# Side chains at the interface of a nanobody and acyl carrier protein

## The starting design

The starting design was a 119-residue nanobody set against a bacterial acyl carrier protein. No binding was measured: every structure was computed, and every outcome was inferred from those models.

Target sequence: MKQKFIERFRESLQLEDRDIHMDDEFREYEEWDSLAYLSLIAMLDEDYDLRLEEAEFRELRTVGQVYGAATGA

Starting nanobody: QVQLQESGGGLVQAGGSLRLSCAASGITISSAYLAWYRQTPGKQRERIAIIYRDGSASYVDSVKGRFTISRDDAKNTMYLQMNSLIPEDTAVYYCNLMRIDPGGVSNFWGRGTQVTVSS

Predicted structure:
Amino acid sequence: MKQKFIERFRESLQLEDRDIHMDDEFREYEEWDSLAYLSLIAMLDEDYDLRLEEAEFRELRTVGQVYGAATGA
Amino acid sequence: QVQLQESGGGLVQAGGSLRLSCAASGITISSAYLAWYRQTPGKQRERIAIIYRDGSASYVDSVKGRFTISRDDAKNTMYLQMNSLIPEDTAVYYCNLMRIDPGGVSNFWGRGTQVTVSS
Repeated sequence: MKQKFIERFRESLQLEDRDIHMDDEFREYEEWDSLAYLSLIAMLDEDYDLRLEEAEFRELRTVGQVYGAATGA
Repeated sequence: QVQLQESGGGLVQAGGSLRLSCAASGITISSAYLAWYRQTPGKQRERIAIIYRDGSASYVDSVKGRFTISRDDAKNTMYLQMNSLIPEDTAVYYCNLMRIDPGGVSNFWGRGTQVTVSS
């Protein structure tokens, strides 16, 4: 479950060679851009059946928090 | 302390209906995401329905048109109406409350209620 989520997360943000850790603050990635959150919101809806509004997504700071929202962990 | 308590599970014949309830205490549901999950032995727990604060809901394909999630914020309770049940719906059903705060994501779980659909 965790590994599949990391794979989808990496794919959504096109983070080709980056090691991804649950404690990472993903907005601090050098690859982060103004469209990145749209990709994550779409991934959550498509892969995890979770529709988040932008305002609620802004409260998520770490990869682990997105994972917890996506899976209930 | 937060507690979620499911009720309404049991044994039912295929084609039948059940209504599950999830009563919350120690937390209010009005600002939360509420969901039902189910789990069969040997499989991962899956989210089958979620209801948002505005009352809109989303469902996995396997239950669309048969199950309805609802919330009653005044009673601090959510429900799952399960119609046209089939043996494949046999599982332990869990209610879930998720809250997103500036401090992060919190998930709270009930203990589960068994639903068994006989053919």

Residues are numbered sequentially along each chain, not by an antibody scheme.

The nanobody covered the target's loop from Asp49 to Glu53, the helix after it and the C-terminal end. Tyr33 in CDR1 lay against target Leu50, Leu52 and Glu56, while CDR2 met target Arg51 and Glu56. CDR3 ran from target Glu59 across Gln65 and Ala69 to Gly72. The framework contributed too, with binder Arg47 and Trp109 hydrogen bonding to the target's backbone. This design was the first lead.

## Tyrosine 33 to proline, glycine 104 to arginine

Binder Tyr33 rested on target Leu50, Leu52 and Glu56 and hydrogen bonded to the glutamate, while Gly104 in CDR3 grazed target Gln65. Introducing proline and arginine was predicted to lower binding, and the lead stood.

The variant could not be placed with confidence. Proline lacks tyrosine's reach and hydroxyl, and arginine adds bulk where there was none, so either could have been responsible.

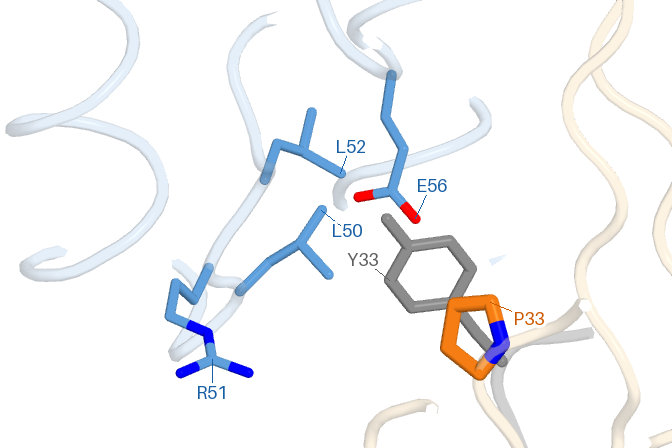
Tyrosine 33 to proline near target Leu50, Leu52 and Glu56, with the old side chain gray, the new one orange and target residues blue. These views use one predicted model apiece and draw its polar contacts as dashes; the text goes by what most predictions agree on, which may be fewer bonds.

## Tyrosine 33 to arginine

This step changed only Tyr33, the ring beside the target's leucines and Glu56. Incorporating arginine was predicted to reduce affinity, so the tyrosine stayed.

Arg33 formed a salt bridge with target Glu56 but left both leucines, and binder Met98 also lost target Leu50. An ion pair apparently could not replace the hydrophobic contact.

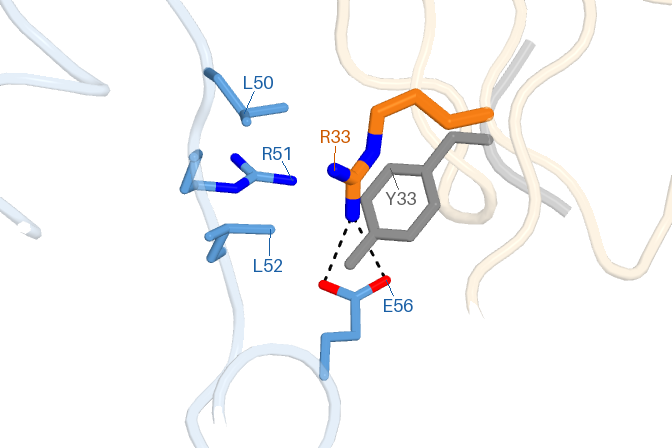
Tyrosine 33 to arginine beside target Leu50, Leu52 and Glu56.

## Proline 102 to serine

Pro102 in CDR3 leaned on target Glu59. The serine form of the binder was modelled to grip more tightly and became the current lead.

Ser102 made a backbone hydrogen bond to that glutamate, plausibly because serine has the amide hydrogen that proline lacks. Binder Arg53 also gained a salt bridge to target Glu53, although binder Trp109 lost its bond to target Gly72.

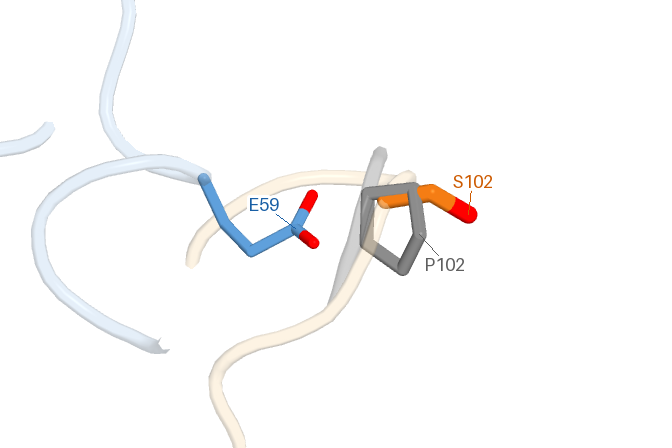
Proline 102 to serine beside target Glu59.

## Valine 105 to isoleucine

Val105 in CDR3 sat against target Gln65 and Ala69. Introducing isoleucine was predicted to leave binding about the same, and valine was retained.

The longer side chain also reached target Leu60, but binder Ser102 lost its hydrogen bond. The site seemed to accept either branched residue.

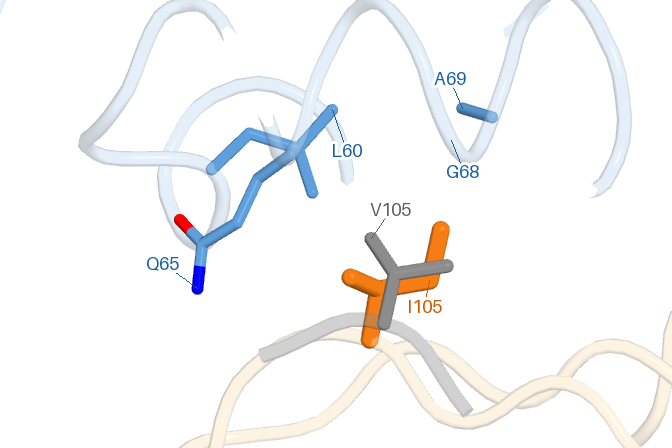
Valine 105 to isoleucine among target Leu60, Gln65 and Ala69.

## Tyrosine 52 to arginine, asparagine 107 to phenylalanine

Tyr52 in CDR2 lay along target Arg51 and bonded to its backbone. Asn107 in CDR3 bonded to the backbone of target Gly68 and touched Gly72. Incorporating both mutations was predicted to reduce affinity sharply, and they were dropped.

No reliable pose emerged. Phenylalanine cannot make asparagine's hydrogen bond, and arginine brings a like charge toward target Arg51, but this step could not separate the two.

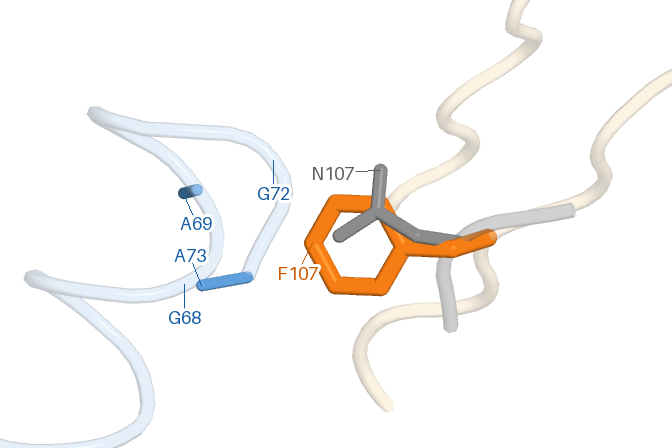
Asparagine 107 to phenylalanine near target Gly68 and Gly72.

## Tyrosine 52 to arginine, serine 106 to glycine

Tyr52, beside target Arg51, was now changed along with CDR3's Ser106, which had no steady contact. This form was modelled to grip about as tightly, and the current lead remained.

Arg52 lay against target Arg51 despite their like charges and bonded to the backbone of target Asp49. Gly106 made no lasting contact. Since arginine was tolerated here, Phe107 became the likelier cause of the previous loss.

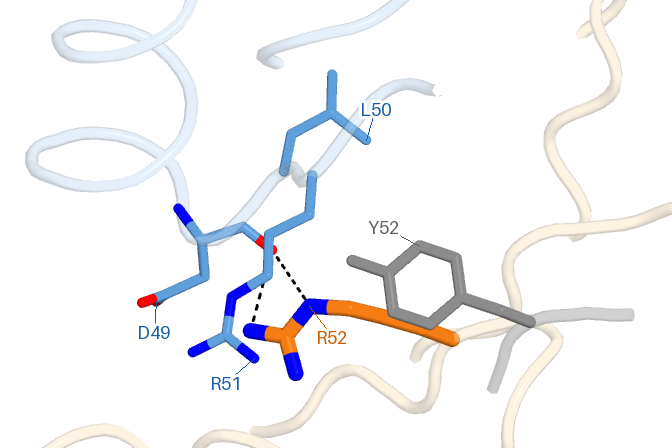
Tyrosine 52 to arginine beside target Asp49 and Arg51.

## Serine 31 to glutamate, serine 102 to proline

Ser31 in CDR1 had no regular partner, while binder Ser102 bonded through its backbone to target Glu59. Introducing glutamate and restoring proline was predicted to lower binding, so both serines stayed.

The pose shifted, leaving Pro102 just brushing target Arg8 and Glu11, and Glu31 without a partner. This agreed with the earlier preference for serine at 102, though added negative charge near an acidic target may also have mattered.

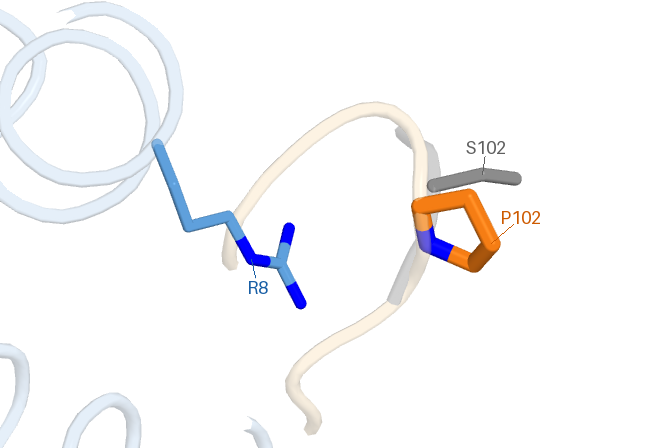
Serine 102 to proline near target Arg8, with the old binder laid onto the new pose.

## Tyrosine 33 to lysine, tyrosine 52 to valine

Binder Tyr33 covered the target's leucines and Glu56, and binder Tyr52 held target Arg51. Incorporating lysine and valine was predicted to reduce affinity greatly, and neither was kept.

The model gave no dependable pose. Removing both rings probably left the target's loop with too little support, and valine's side chain cannot hydrogen bond.

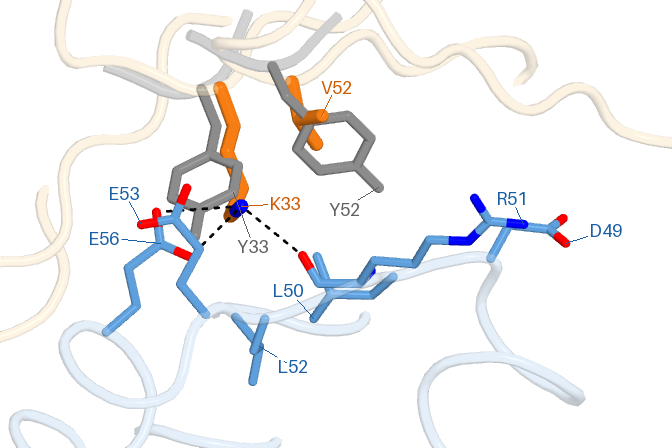
Tyrosine 33 to lysine and tyrosine 52 to valine near target Leu50, Arg51, Leu52 and Glu56.

## Tyrosine 52 to asparagine, aspartate 101 to serine

Binder Tyr52 bonded to the backbone of target Arg51, and Asp101 in CDR3 skimmed target Glu59. The doubly mutated form was modelled to grip more tightly and became the current lead.

Asn52 bonded to the backbone at both target Asp49 and Arg51, while Ser101 still only skimmed the glutamate. Framework Tyr37 gained a bond to the backbone of target Thr71, and binder Ser102 lost its own bond. A compact amide may suit the exposed loop, and removing a negative charge near Glu59 may have eased repulsion, but neither mutation was tested alone.

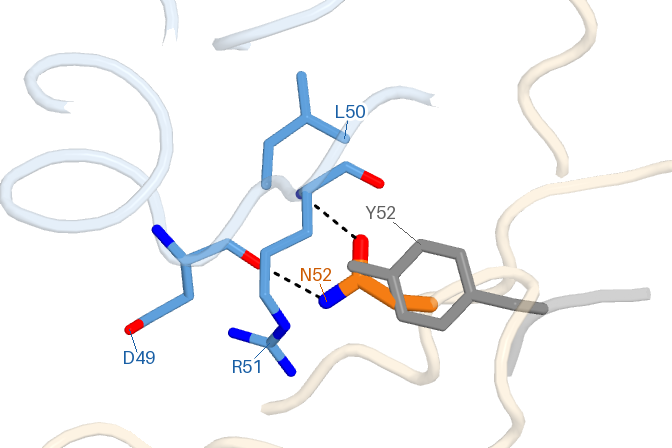
Tyrosine 52 to asparagine beside target Asp49 and Arg51.

## Asparagine 52 to aspartate, serine 101 to glycine

Binder Asn52 held the backbone of target Asp49 and Arg51, while binder Ser101 lay at the edge of target Glu59. Introducing aspartate and glycine was predicted to lower binding steeply, leaving the current lead in place.

No pose could be trusted. Aspartate matches asparagine in shape but cannot donate a side-chain hydrogen bond, and it would bring negative charge near target Asp49. Glycine may also have loosened CDR3.

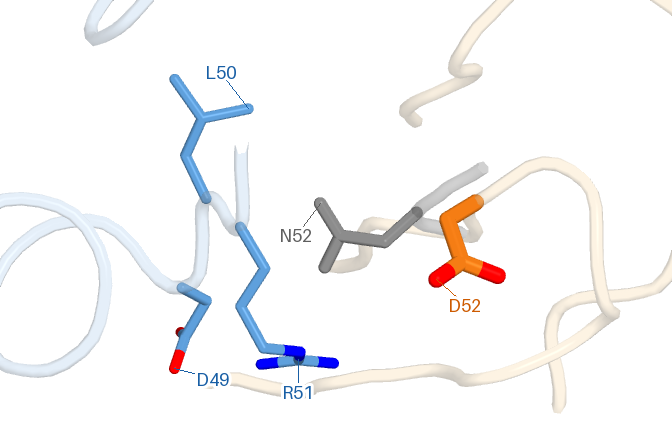
Asparagine 52 to aspartate near target Asp49 and Arg51, with the variant laid onto the earlier design's pose.

## Leucine 34 to proline, arginine 53 to lysine

Leu34 in CDR1 made no steady contact, and Arg53 in CDR2 formed a salt bridge with target Glu56. Incorporating proline and lysine was predicted to boost affinity, and both entered the current lead.

Lys53 kept the bridge and also lay against target Glu53, while binder Met98 regained target Leu50. Pro34 stayed out of contact, so any effect was presumably indirect, perhaps through the neighboring Tyr33. The gain could not be assigned to either mutation.

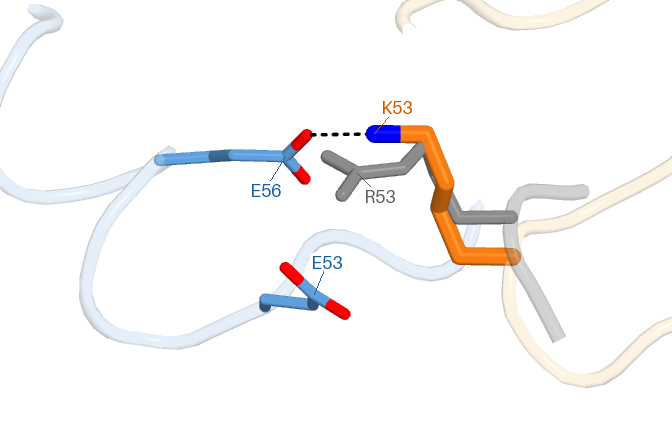
Arginine 53 to lysine beside target Glu53 and Glu56.

## Asparagine 52 to arginine, serine 56 to glutamate

In CDR2, Asn52 bonded to the backbone of the target's loop and Ser56 to target Arg51. The arginine and glutamate form was modelled to grip far less tightly and was set aside.

Arg52 formed a salt bridge with target Asp45 but gave up the backbone bonds and sat close to the like-charged Arg51. The binder's new Glu56 hardly reached Arg51. Since arginine at 52 had been tolerated when it held the backbone, lost hydrogen bonds seemed a better explanation than charge alone.

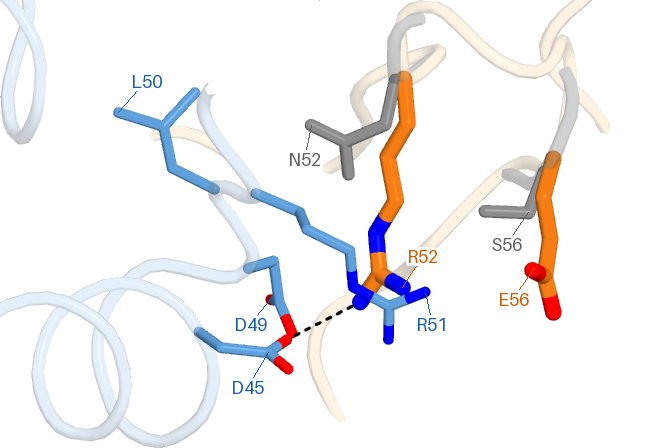
Asparagine 52 to arginine and serine 56 to glutamate near target Asp45, Asp49 and Arg51.

## Tyrosine 33 to histidine, asparagine 107 to aspartate

Binder Tyr33 covered the target's leucines and bonded to both target Glu56 and the Arg51 backbone. Binder Asn107 held the backbone of target Gly68. Introducing histidine and aspartate was predicted to lower binding greatly, and the current lead stood.

His33 retained only Glu56, and Asp107 merely grazed target Gly68 and Gly72. The smaller ring probably could not span the site, while a carboxylate is a poor partner for backbone carbonyls.

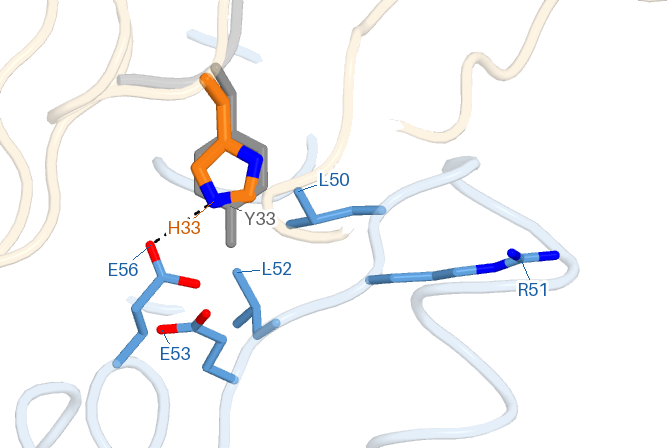
Tyrosine 33 to histidine near target Leu50, Arg51, Leu52 and Glu56.

## Asparagine 52 to tyrosine, lysine 53 to arginine

Binder Asn52 bonded to target Asp49 and Arg51, and binder Lys53 met target Glu53 and Glu56. Incorporating the original tyrosine and arginine was predicted to reduce affinity, so neither was restored.

Arg53 made the same contacts as lysine. Tyr52 touched target Leu50 but lost the Arg51 backbone bond, and binder Tyr33 slipped off Leu50. This hinted that the larger ring crowded its neighbor, without proving it.

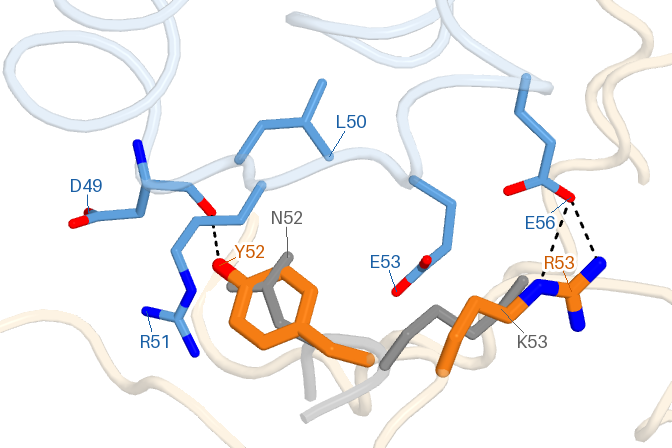
Asparagine 52 to tyrosine and lysine 53 to arginine along target Asp49, Leu50, Arg51, Glu53 and Glu56.

## Serine 56 to tyrosine, asparagine 107 to proline

Binder Ser56 hydrogen bonded to target Arg51, and binder Asn107 to the backbone of target Gly68. The tyrosine and proline form was modelled to grip much less tightly and was not carried forward.

Tyr56 rested on Arg51 and Pro107 on target Ala73, with both hydrogen bonds gone. Simple contact apparently did not substitute for polar pairing, though each mutation's share was unknown.

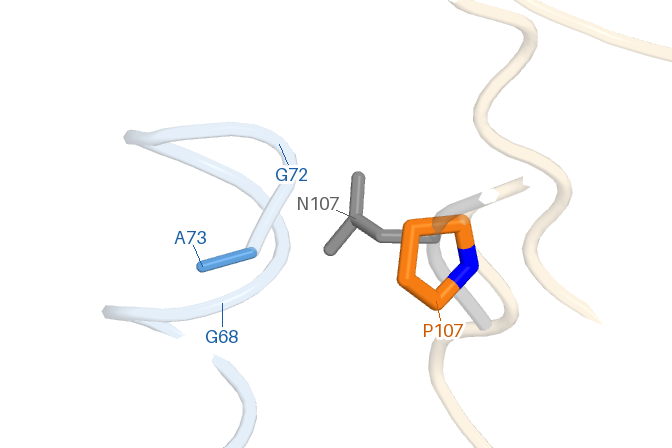
Asparagine 107 to proline near target Gly68, Gly72 and Ala73.

## Tyrosine 33 to aspartate, valine 105 to isoleucine

Binder Tyr33 spanned the target's loop and Glu56, while binder Val105 touched target Gln65 and Ala69. Introducing aspartate and isoleucine was predicted to lower binding sharply, and the current lead was unchanged.

Asp33 lost the ring's contacts and set a negative charge beside target Glu56. Ile105 again reached target Leu60. Because isoleucine alone had made little difference in an earlier lead, aspartate was the probable cause.

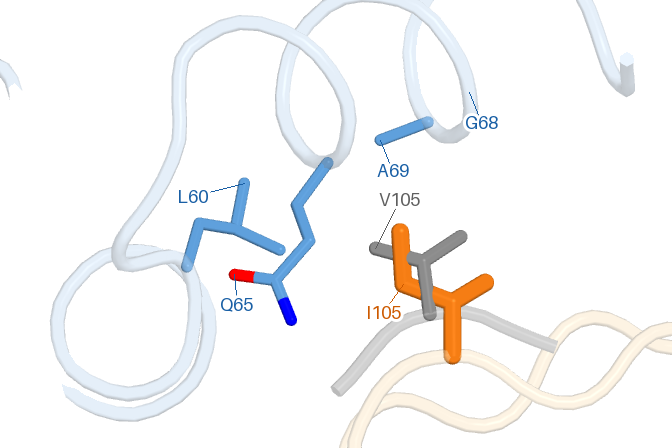
Valine 105 to isoleucine beside target Leu60, Gln65 and Ala69.

## The resulting design

The best design carried leucine 34 to proline, tyrosine 52 to asparagine, arginine 53 to lysine, aspartate 101 to serine and proline 102 to serine. It was predicted to bind far better than the start, with a confidently modelled interface.

Final nanobody: QVQLQESGGGLVQAGGSLRLSCAASGITISSAYPAWYRQTPGKQRERIAIINKDGSASYVDSVKGRFTISRDDAKNTMYLQMNSLIPEDTAVYYCNLMRISSGGVSNFWGRGTQVTVSS

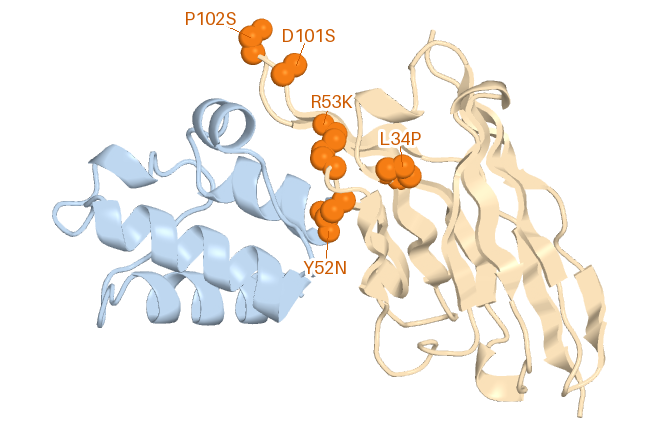
The whole final complex, with the target pale blue, the binder pale orange and the side chains that differ from the start as orange spheres.

## What this target wants from a binder

The predictions favored tyrosine at binder position 33, with a ring to cover target Leu50 and Leu52 and a hydroxyl for polar partners. They also favored small, neutral hydrogen bonders: binder Asn52 and Ser56 along the target's loop, and binder Asn107 at the backbone of target Gly68. Much of that evidence came from paired mutations.

Near the target's glutamates, the favored design had a positive side chain at binder position 53 and serines at 101 and 102. Valine and isoleucine served about equally at 105. Binder Met98 and Ile100 supplied hydrophobic contact, and framework Tyr37, Gln44, Arg47 and Trp109 bonded to the target's backbone, although none of these was varied.

The predictions argued against replacing binder Tyr33 or Asn107, returning proline to 102, or adding acidic side chains along this largely acidic face. Above all, they disfavored gaining a salt bridge at the cost of hydrophobic contact or backbone hydrogen bonds.